# Designing a minibinder for a BppU N-terminal domain-containing protein

Target, a BppU N-terminal domain-containing protein: MASISNLFVDQGSDFNITVSLTDATDSALNLASTTFLGQVRKSHGSNTVKATFNTSNDGVGGNLTLNLTDTQTAALESGRYVYDVIQTASDGIKTRLIEGQLIVTPSVSRS

Starting binder: DDFDFDFDEFFALLRSRSADSVADFLRKQENEYRSSSSDYSGYDYDLKASLDDARDTFTVIQRARFVLNDIRITITQIVKFRL

The predicted pose of the binder on its target:
Amino acid sequence: MASISNLFVDQGSDFNITVSLTDATDSALNLASTTFLGQVRKSHGSNTVKATFNTSNDGVGGNLTLNLTDTQTAALESGRYVYDVIQTASDGIKTRLIEGQLIVTPSVSRS
Amino acid sequence: DDFDFDFDEFFALLRSRSADSVADFLRKQENEYRSSSSDYSGYDYDLKASLDDARDTFTVIQRARFVLNDIRITITQIVKFRL
């Protein structure tokens, strides 16, 4: 079962969020041998990926960063999308870590 | 599949300059999406909005915390909406 969170993107601006992963004792999980894939689509059934999150992590700190550059957010039409993030553990087990809507608002200061 | 975000209502609330109304709208959108997706167990969600009148900018801070397979997942976003 995935965690659900709606995320907001200001079109044309950098998007950055931090996802903190800890164990039951609130100790940070070591992310060093794990990978993450995050994709944005118009709907769950769409075969078209509208954007792919840039991912990085701080290893033993347990923090995953999800990023879209200003160029990526400028290329997304304003509107409502869906996303998920799939973690691949060091043993190859895949887990849908988070999912939700991605809300891209139009920027007044385009150009 | 066709759950949609009401941009017209959202922008009308931003123009009303009421941080409480913007926060209530965004919380409602989160809750409606979650009920269509059916899992509230281990979930904690908080959203705050504030308006900087001098800059015509709303700042929204949201935090979601979940437990999935004994992993605690905390998501924090700070986002700004300019009028």
């Amino acid at each position: 079962m995935a965690s659900i969170s709606n995320l907001f993107v200001d079109q044309g601006s950098d998007f950055n969020i931090t996802v903190s992963l800890t164990d039951a004792t609130d100790s940070a999980l070591n992310l060093a041998s794990t990978t993450f894939l995050g994709q944005v689509r118009k709907s769950h059934g769409s075969n078209t990926v509208k954007a792919t999150f840039n991912t990085s992590n701080d290893g033993v700190g347990g923090n995953l960063t999800l990023n879209l550059t200003d160029t990526q957010t400028a290329a997304l039409e304003s509107g409502r999308y869906v996303y998920d993030v799939i973690q691949t553990a060091s043993d190859g087990i895949k887990t849908r870590l988070i999912e939700g809507q991605l809300i891209v608002t139009p920027s007044v200061s385009r150009s | 599949d066709d759950f949609d975000f009401d941009f017209d209502e959202f922008f009308a609330l931003l123009r009303s300059r009421s941080a409480d109304s913007v926060a209530d709208f965004l919380r409602k959108q989160e809750n409606e999406y979650r009920s269509s997706s059916s899992d509230y167990s281990g979930y904690d969600y908080d959203l705050k909005a504030s308006l900087d009148d001098a800059r015509d900018t709303f700042t929204v801070i949201q935090r979601a915390r979940f437990v999935l397979n004994d992993i605690r997942i905390t998501i924090t976003q700070i986002v700004k909406f300019r009028l």

All structures here are computed models of target and binder together, so every binding outcome is a prediction, not a measurement.

## The second helix and neighboring strands

Could the replacements Glu30Gln, Ser37Arg and Ile71Arg cost the starting binder some of its grip?

No, the predicted grip tightens, and this mutant becomes the parent, the design that further replacements build on. On the second helix, Arg37 forms a salt bridge with target Glu99, where serine had no lasting contact, while Gln30 adds a hydrogen bond to the backbone of target Ile4. On the third strand, Arg71 trades contact with target Leu21 for a hydrogen bond to Gln87. Any of these could contribute.

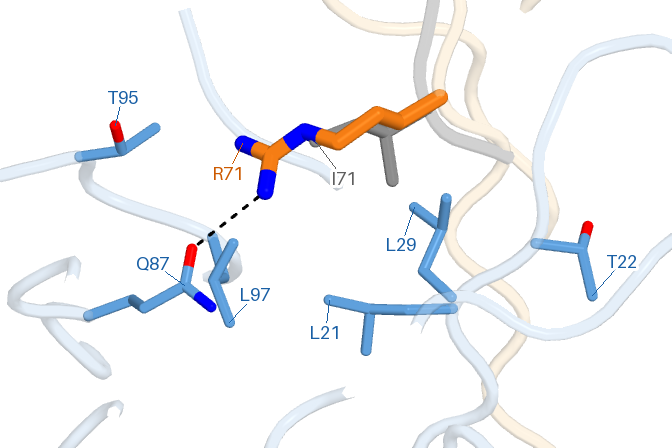
Ile71Arg near target Leu21, Leu29 and Gln87, with the old side chain gray, the new one orange and target residues blue. Here and below, any dashes link polar atoms that lie close in one sampled model; the text follows the consensus of the predictions, so the two can differ.

Which binds more tightly, the Ala64Tyr and Phe66Gln mutant or the parent?

The mutant is predicted to, and becomes the new parent. On the second strand, Ala64 hardly reached the target, whereas tyrosine lies against target Ser5 and Asn6 and hydrogen-bonds to the latter's backbone. Gln66 exchanges some of phenylalanine's packing for hydrogen bonds to target Ser3 and Ile4. This stretch appears to welcome polar partners.

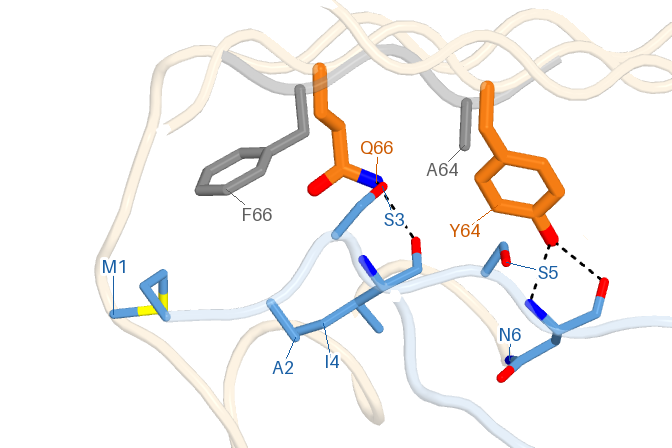
Phe66Gln and Ala64Tyr beside target Met1 through Asn6.

Would Arg34Leu, Gln66Leu and Ile73Lys hurt how the binder sticks?

Yes, they are predicted to hurt badly. Leu34, on the second helix, loses target Ile4, and Leu66 cannot make glutamine's hydrogen bonds. Lys73, on the third strand, gains hydrogen bonds but puts a charge against nonpolar target Leu21 and Leu97. Each is a plausible cost.

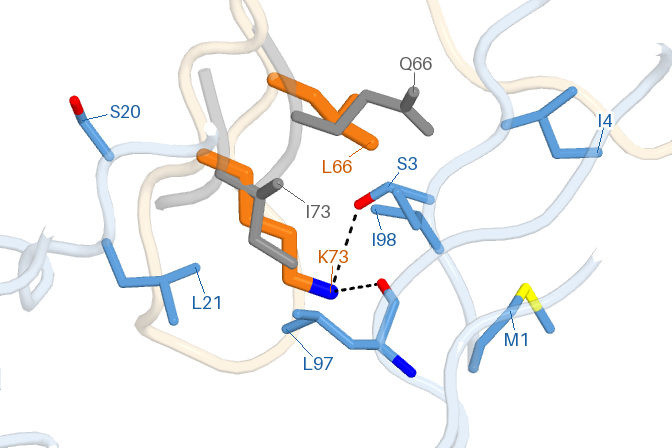
Ile73Lys and Gln66Leu with target Ser3, Ile4, Leu21 and Leu97.

Could Arg34Tyr and Gln62Leu loosen the binder's hold?

Yes, the modelled hold loosens. Tyr34 still touches target Ile4, while Leu62, on the second strand, gives up a hydrogen bond to the backbone of target Asn6 for contact with Phe8. The nonpolar contact may not repay the lost bond, though Tyr34 could also be responsible.

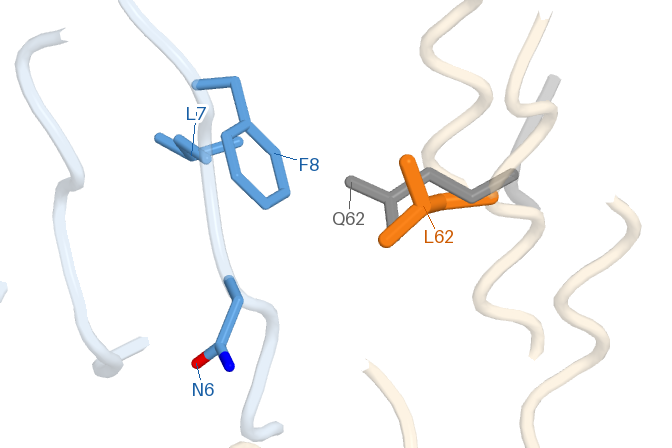
Gln62Leu near target Asn6, Leu7 and Phe8.

Compare the Leu68Phe and Val79Ile mutant with the parent: which binds more tightly?

Neither; their predicted binding looks equivalent, and the parent stays. On the second strand, Phe68 keeps target Met1 and swaps Ala2 and Ser3 for Thr95. On the third, Ile79 meets target Phe8 as valine did. The extra bulk brings no evident benefit.

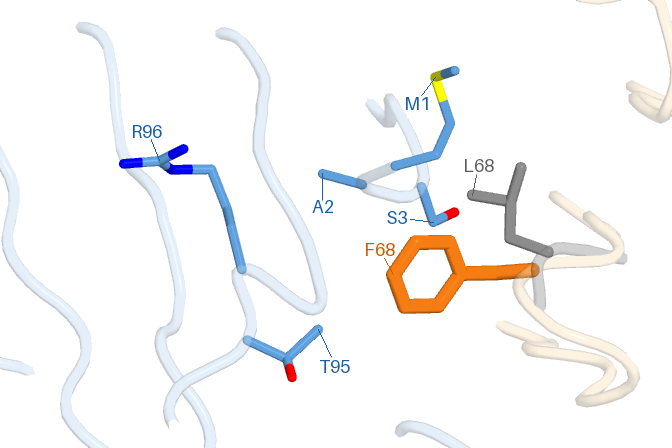
Leu68Phe near target Met1, Ala2, Ser3 and Thr95.

Would Arg34Ile, Gln77Pro and Lys80Phe weaken binding?

Yes, a large loss is predicted. Gln77, on the third strand, rests against target Leu7, Phe8 and Ile17 and hydrogen-bonds to the Phe8 backbone. Proline loses all of this and, lacking a backbone NH, suits strands poorly. It is the likeliest cause, since Ile34 retains target Ile4 and position 80 has no stable contact either way.

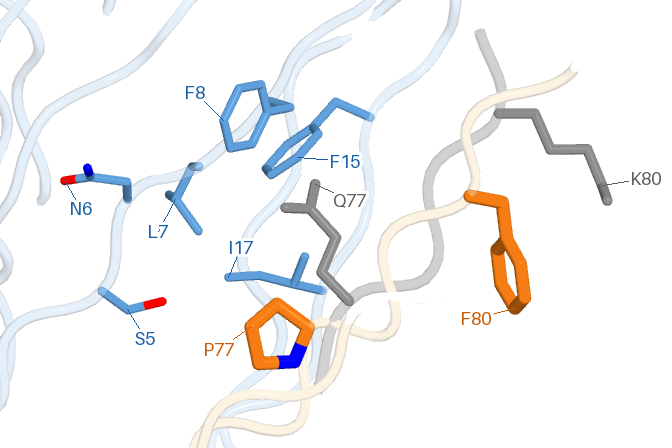
Gln77Pro and Lys80Phe with target Leu7, Phe8 and Ile17.

Could Leu26Phe and Arg37Glu cost the binder some grip?

Yes, the computed grip loosens greatly. On the second helix, Phe26 touches target Phe8 as leucine did, but Glu37 loses arginine's contact with target His44 and its salt bridge to Glu99. Placing one negative charge near another probably contributes.

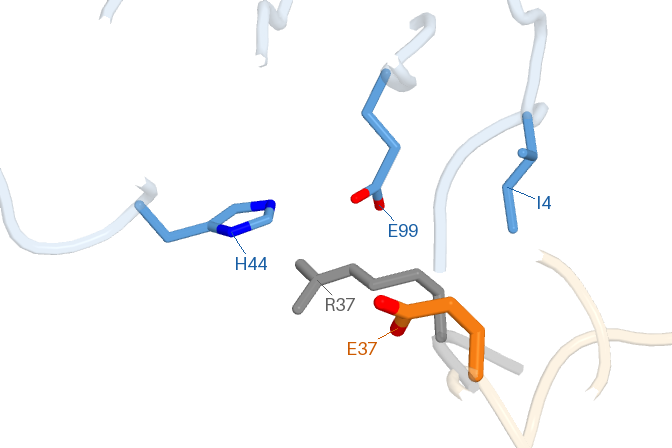
Arg37Glu near target Ile4, His44 and Glu99.

Which holds the target more tightly, the parent or the Ile73Val and Val79Ala mutant?

The mutant does, by prediction, and becomes the parent. Val73 keeps target Ser3 but leaves Leu97, and Ala79 still touches target Phe8. These contacts do not explain the gain. Smaller side chains may let the strands settle differently, as binder Gln62 now reaches target Phe8 and binder Tyr64 shifts its hydrogen bond to target Ile4.

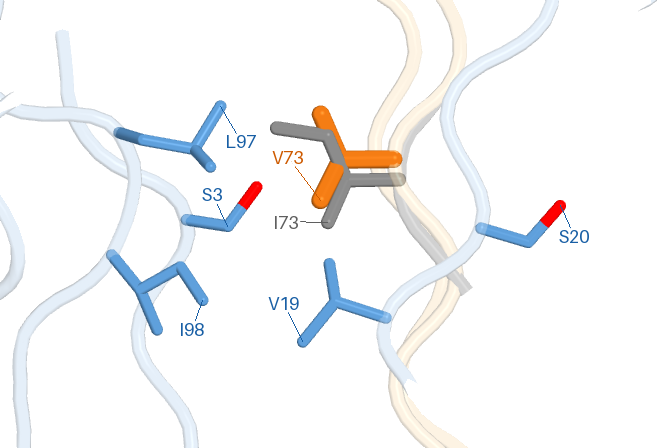
Ile73Val near target Ser3, Val19 and Leu97.

## The loops, helix face and strand edge

Would Asp2Pro and Arg34Ile hurt how the binder sticks?

Yes, they are expected to hurt. Position 2, in the binder's opening loop, makes no lasting contact either way, and Ile34 touches target Ile4 as arginine did. The cost may be indirect: binder Phe3 loses its hydrogen bond to target Arg80, and binder Gln30 trades bonds to the target backbone for one to the Asn6 side chain.

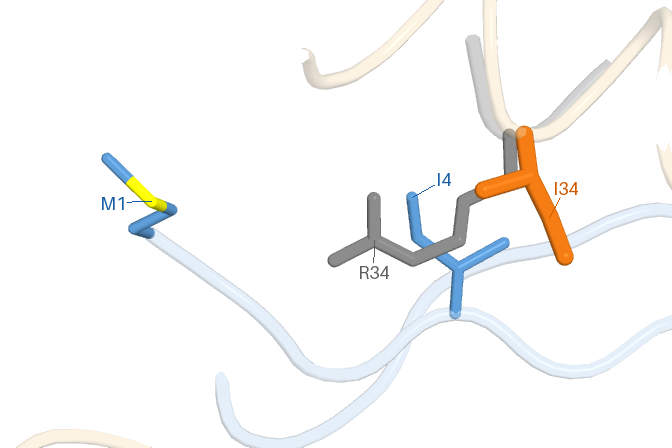
Arg34Ile near target Met1 and Ile4.

Could Leu51Phe and Gln77Pro loosen the binder's hold?

Yes, the predicted hold is far weaker, and the binder shifts on the target. Pro77 abandons target Phe8 and Ile17 for Ile98, losing glutamine's hydrogen bond. Position 51, on the first strand, stays off the interface, so suspicion again falls on proline.

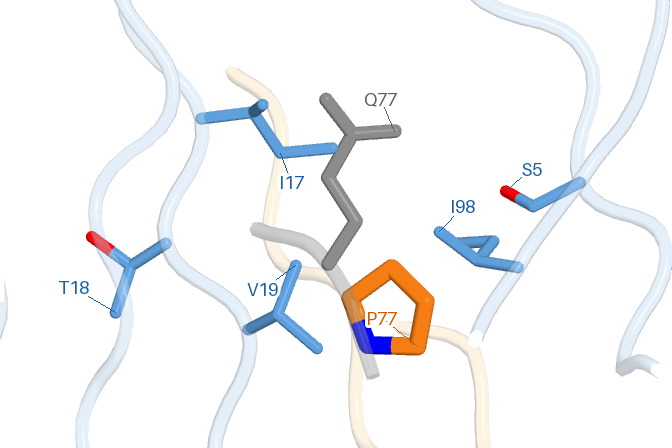
Gln77Pro near target Ile17 and Ile98, with the parent laid onto the mutant's pose.

Compare the Gln77Pro and Lys80Phe mutant with the parent: which binds more tightly?

The parent, by a wide predicted margin. The mutant cannot be placed reliably on the target, so its contacts are unknown. Lys80 had no stable contact to lose, making disruption at Gln77 the more plausible explanation.

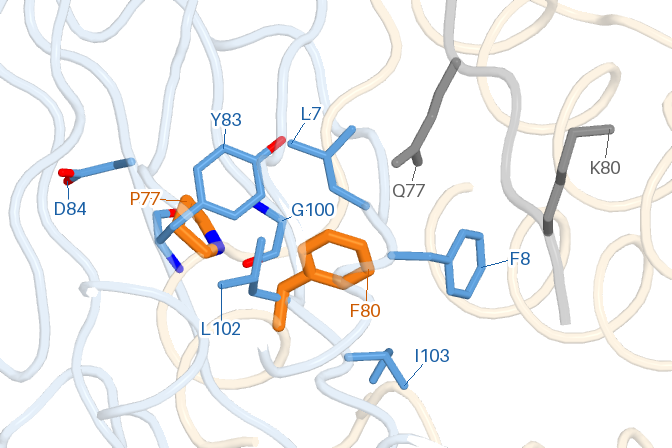
Gln77Pro and Lys80Phe, with the mutant laid onto the parent's pose, near target Leu7, Phe8 and Ile103.

Would Ser38Met and Lys80Phe weaken binding?

Yes, modelled binding weakens. Ser38, in the loop after the second helix, sits against target Met1, which the longer methionine only grazes. Phe80 stays out of contact. Binder Tyr64 and Gln66 also lose hydrogen bonds to the target backbone, suggesting a disturbed fit around the target's N terminus.

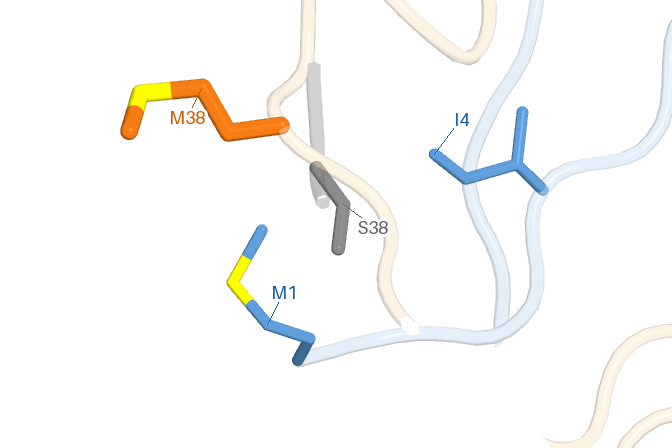
Ser38Met near target Met1 and Ile4.

Could Leu51Phe and Lys80Phe cost the binder some grip?

No, the predicted grip stays about as before, and the parent is kept. Neither position engages the target before or after, and binder Ser38 loses target Met1 without evident cost. This points to Gln77Pro and Ser38Met as the damaging replacements in the earlier pairs.

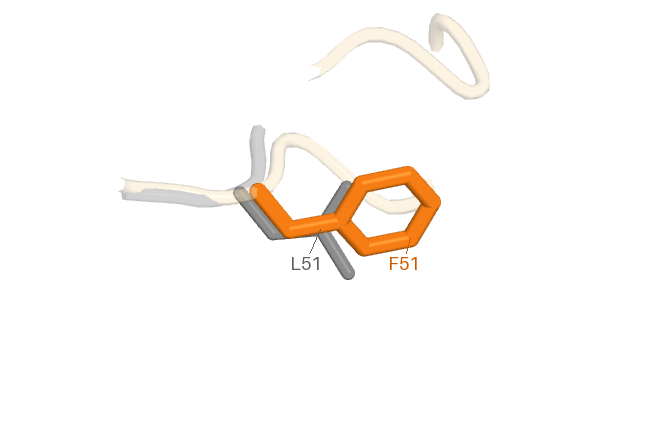
Leu51Phe, with no target residue close enough to be drawn.

Which binds more tightly, the Phe3Tyr and Arg34Ile mutant or the parent?

The parent is predicted to bind far more tightly. In the opening loop, Tyr3 loses phenylalanine's backbone hydrogen bond to target Arg80, while Ile34 keeps target Ile4. Binder Gln66 also loses its bonds to the target backbone. The drop exceeds that of Asp2Pro with Arg34Ile, suggesting that tyrosine carries its own cost.

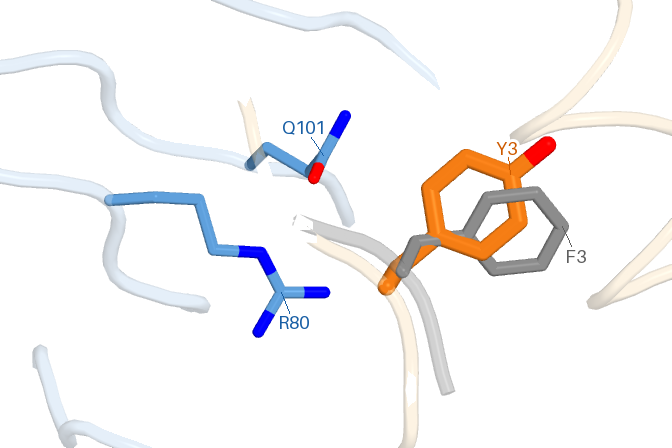
Phe3Tyr near target Arg80 and Gln101.

Would Phe3Tyr, Asp4Glu and Ser38Met hurt how the binder sticks?

Yes, they are predicted to hurt greatly. Yet Tyr3 keeps the bond to target Arg80 and adds contact with Gln101, Met38 reaches target Ile4 as well as Met1, and Glu4 loses only a glancing touch on target Arg80. These contacts leave the drop unexplained, although binder Gln66 again loses its bonds to the target backbone.

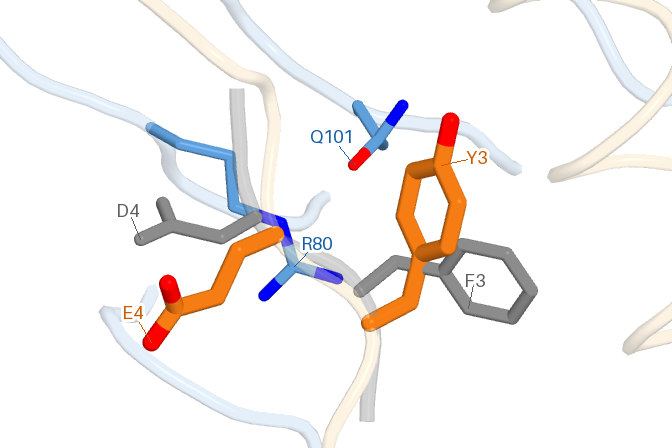
Phe3Tyr and Asp4Glu near target Arg80 and Gln101.

Could Phe3Tyr, Gln77Pro and Lys80Phe loosen the binder's hold?

Yes, the computed hold is far weaker, and no trustworthy arrangement of the complex emerges. The parent's hydrogen bonds from Phe3 to target Arg80 and from Gln77 to target Phe8 may both be at risk, but the new contacts cannot be read.

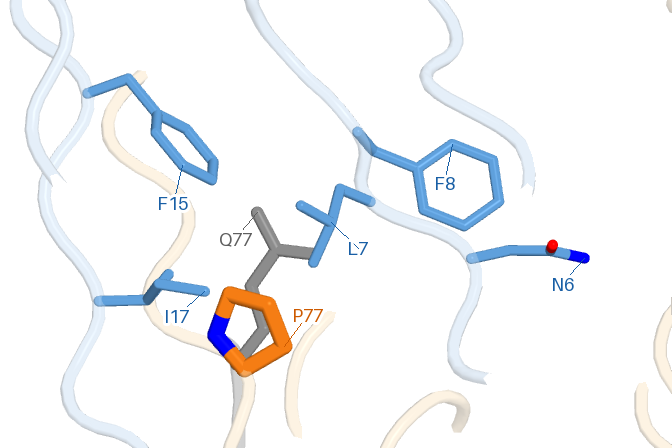
Gln77Pro with target Leu7, Phe8 and Ile17.

Compare the Arg37Ser and Ser38Thr mutant with the parent: which binds more tightly?

The parent does, by a large predicted margin. Short, neutral Ser37 loses target His44 and the Glu99 salt bridge, and Thr38 only brushes target Met1. Together with the Arg37Glu mutant, this suggests that the bridge matters, though position 37 never changes alone.

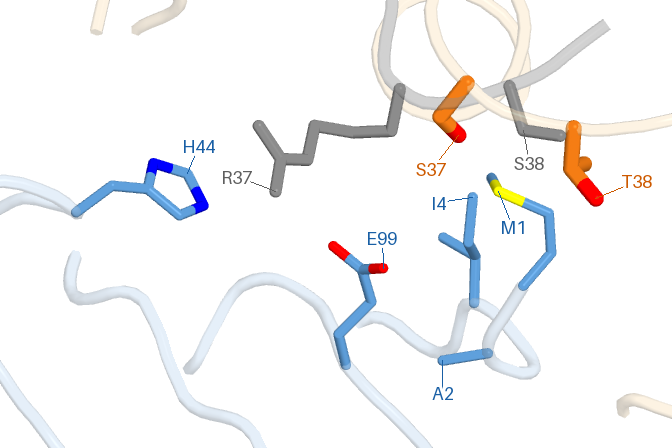
Arg37Ser and Ser38Thr near target Met1, His44 and Glu99.

## The whole interface

The best design carries Glu30Gln, Ser37Arg, Ala64Tyr, Phe66Gln, Ile71Arg, Ile73Val and Val79Ala. It is predicted to bind far better than the starting binder, with a confidently modelled interface.

Its sequence: DDFDFDFDEFFALLRSRSADSVADFLRKQQNEYRSSRSDYSGYDYDLKASLDDARDTFTVIQRYRQVLNDRRVTITQIAKFRL

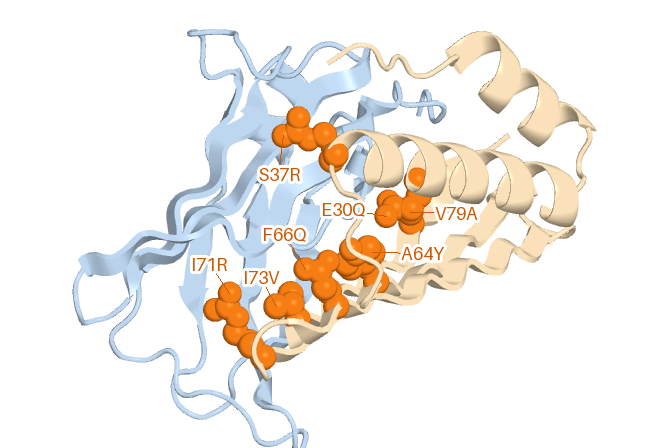
The final complex, with the target pale blue, the binder pale orange and side chains that differ from the start as orange spheres.

The predictions favor a long, positive side chain at binder position 37, facing target Glu99, and hydrogen-bonding residues (Gln30, Gln62, Tyr64 and Gln66) along target Met1 through Asn6. On the third strand, they favor Gln77 against target Phe8, small nonpolar residues at 73 and 79, and Arg71 toward target Gln87. Most of these preferences are inferred from grouped replacements.

Binder Arg72 and Thr74 pair their backbones with target Thr22 and Ser20, while binder Phe5, Phe7, Leu26, Ile75 and Phe81 supply nonpolar packing. The predictions also favor keeping binder Phe3, Arg34 and Ser38, and avoiding proline at 77, an acidic or short side chain at 37 and, less certainly, a charge at 73.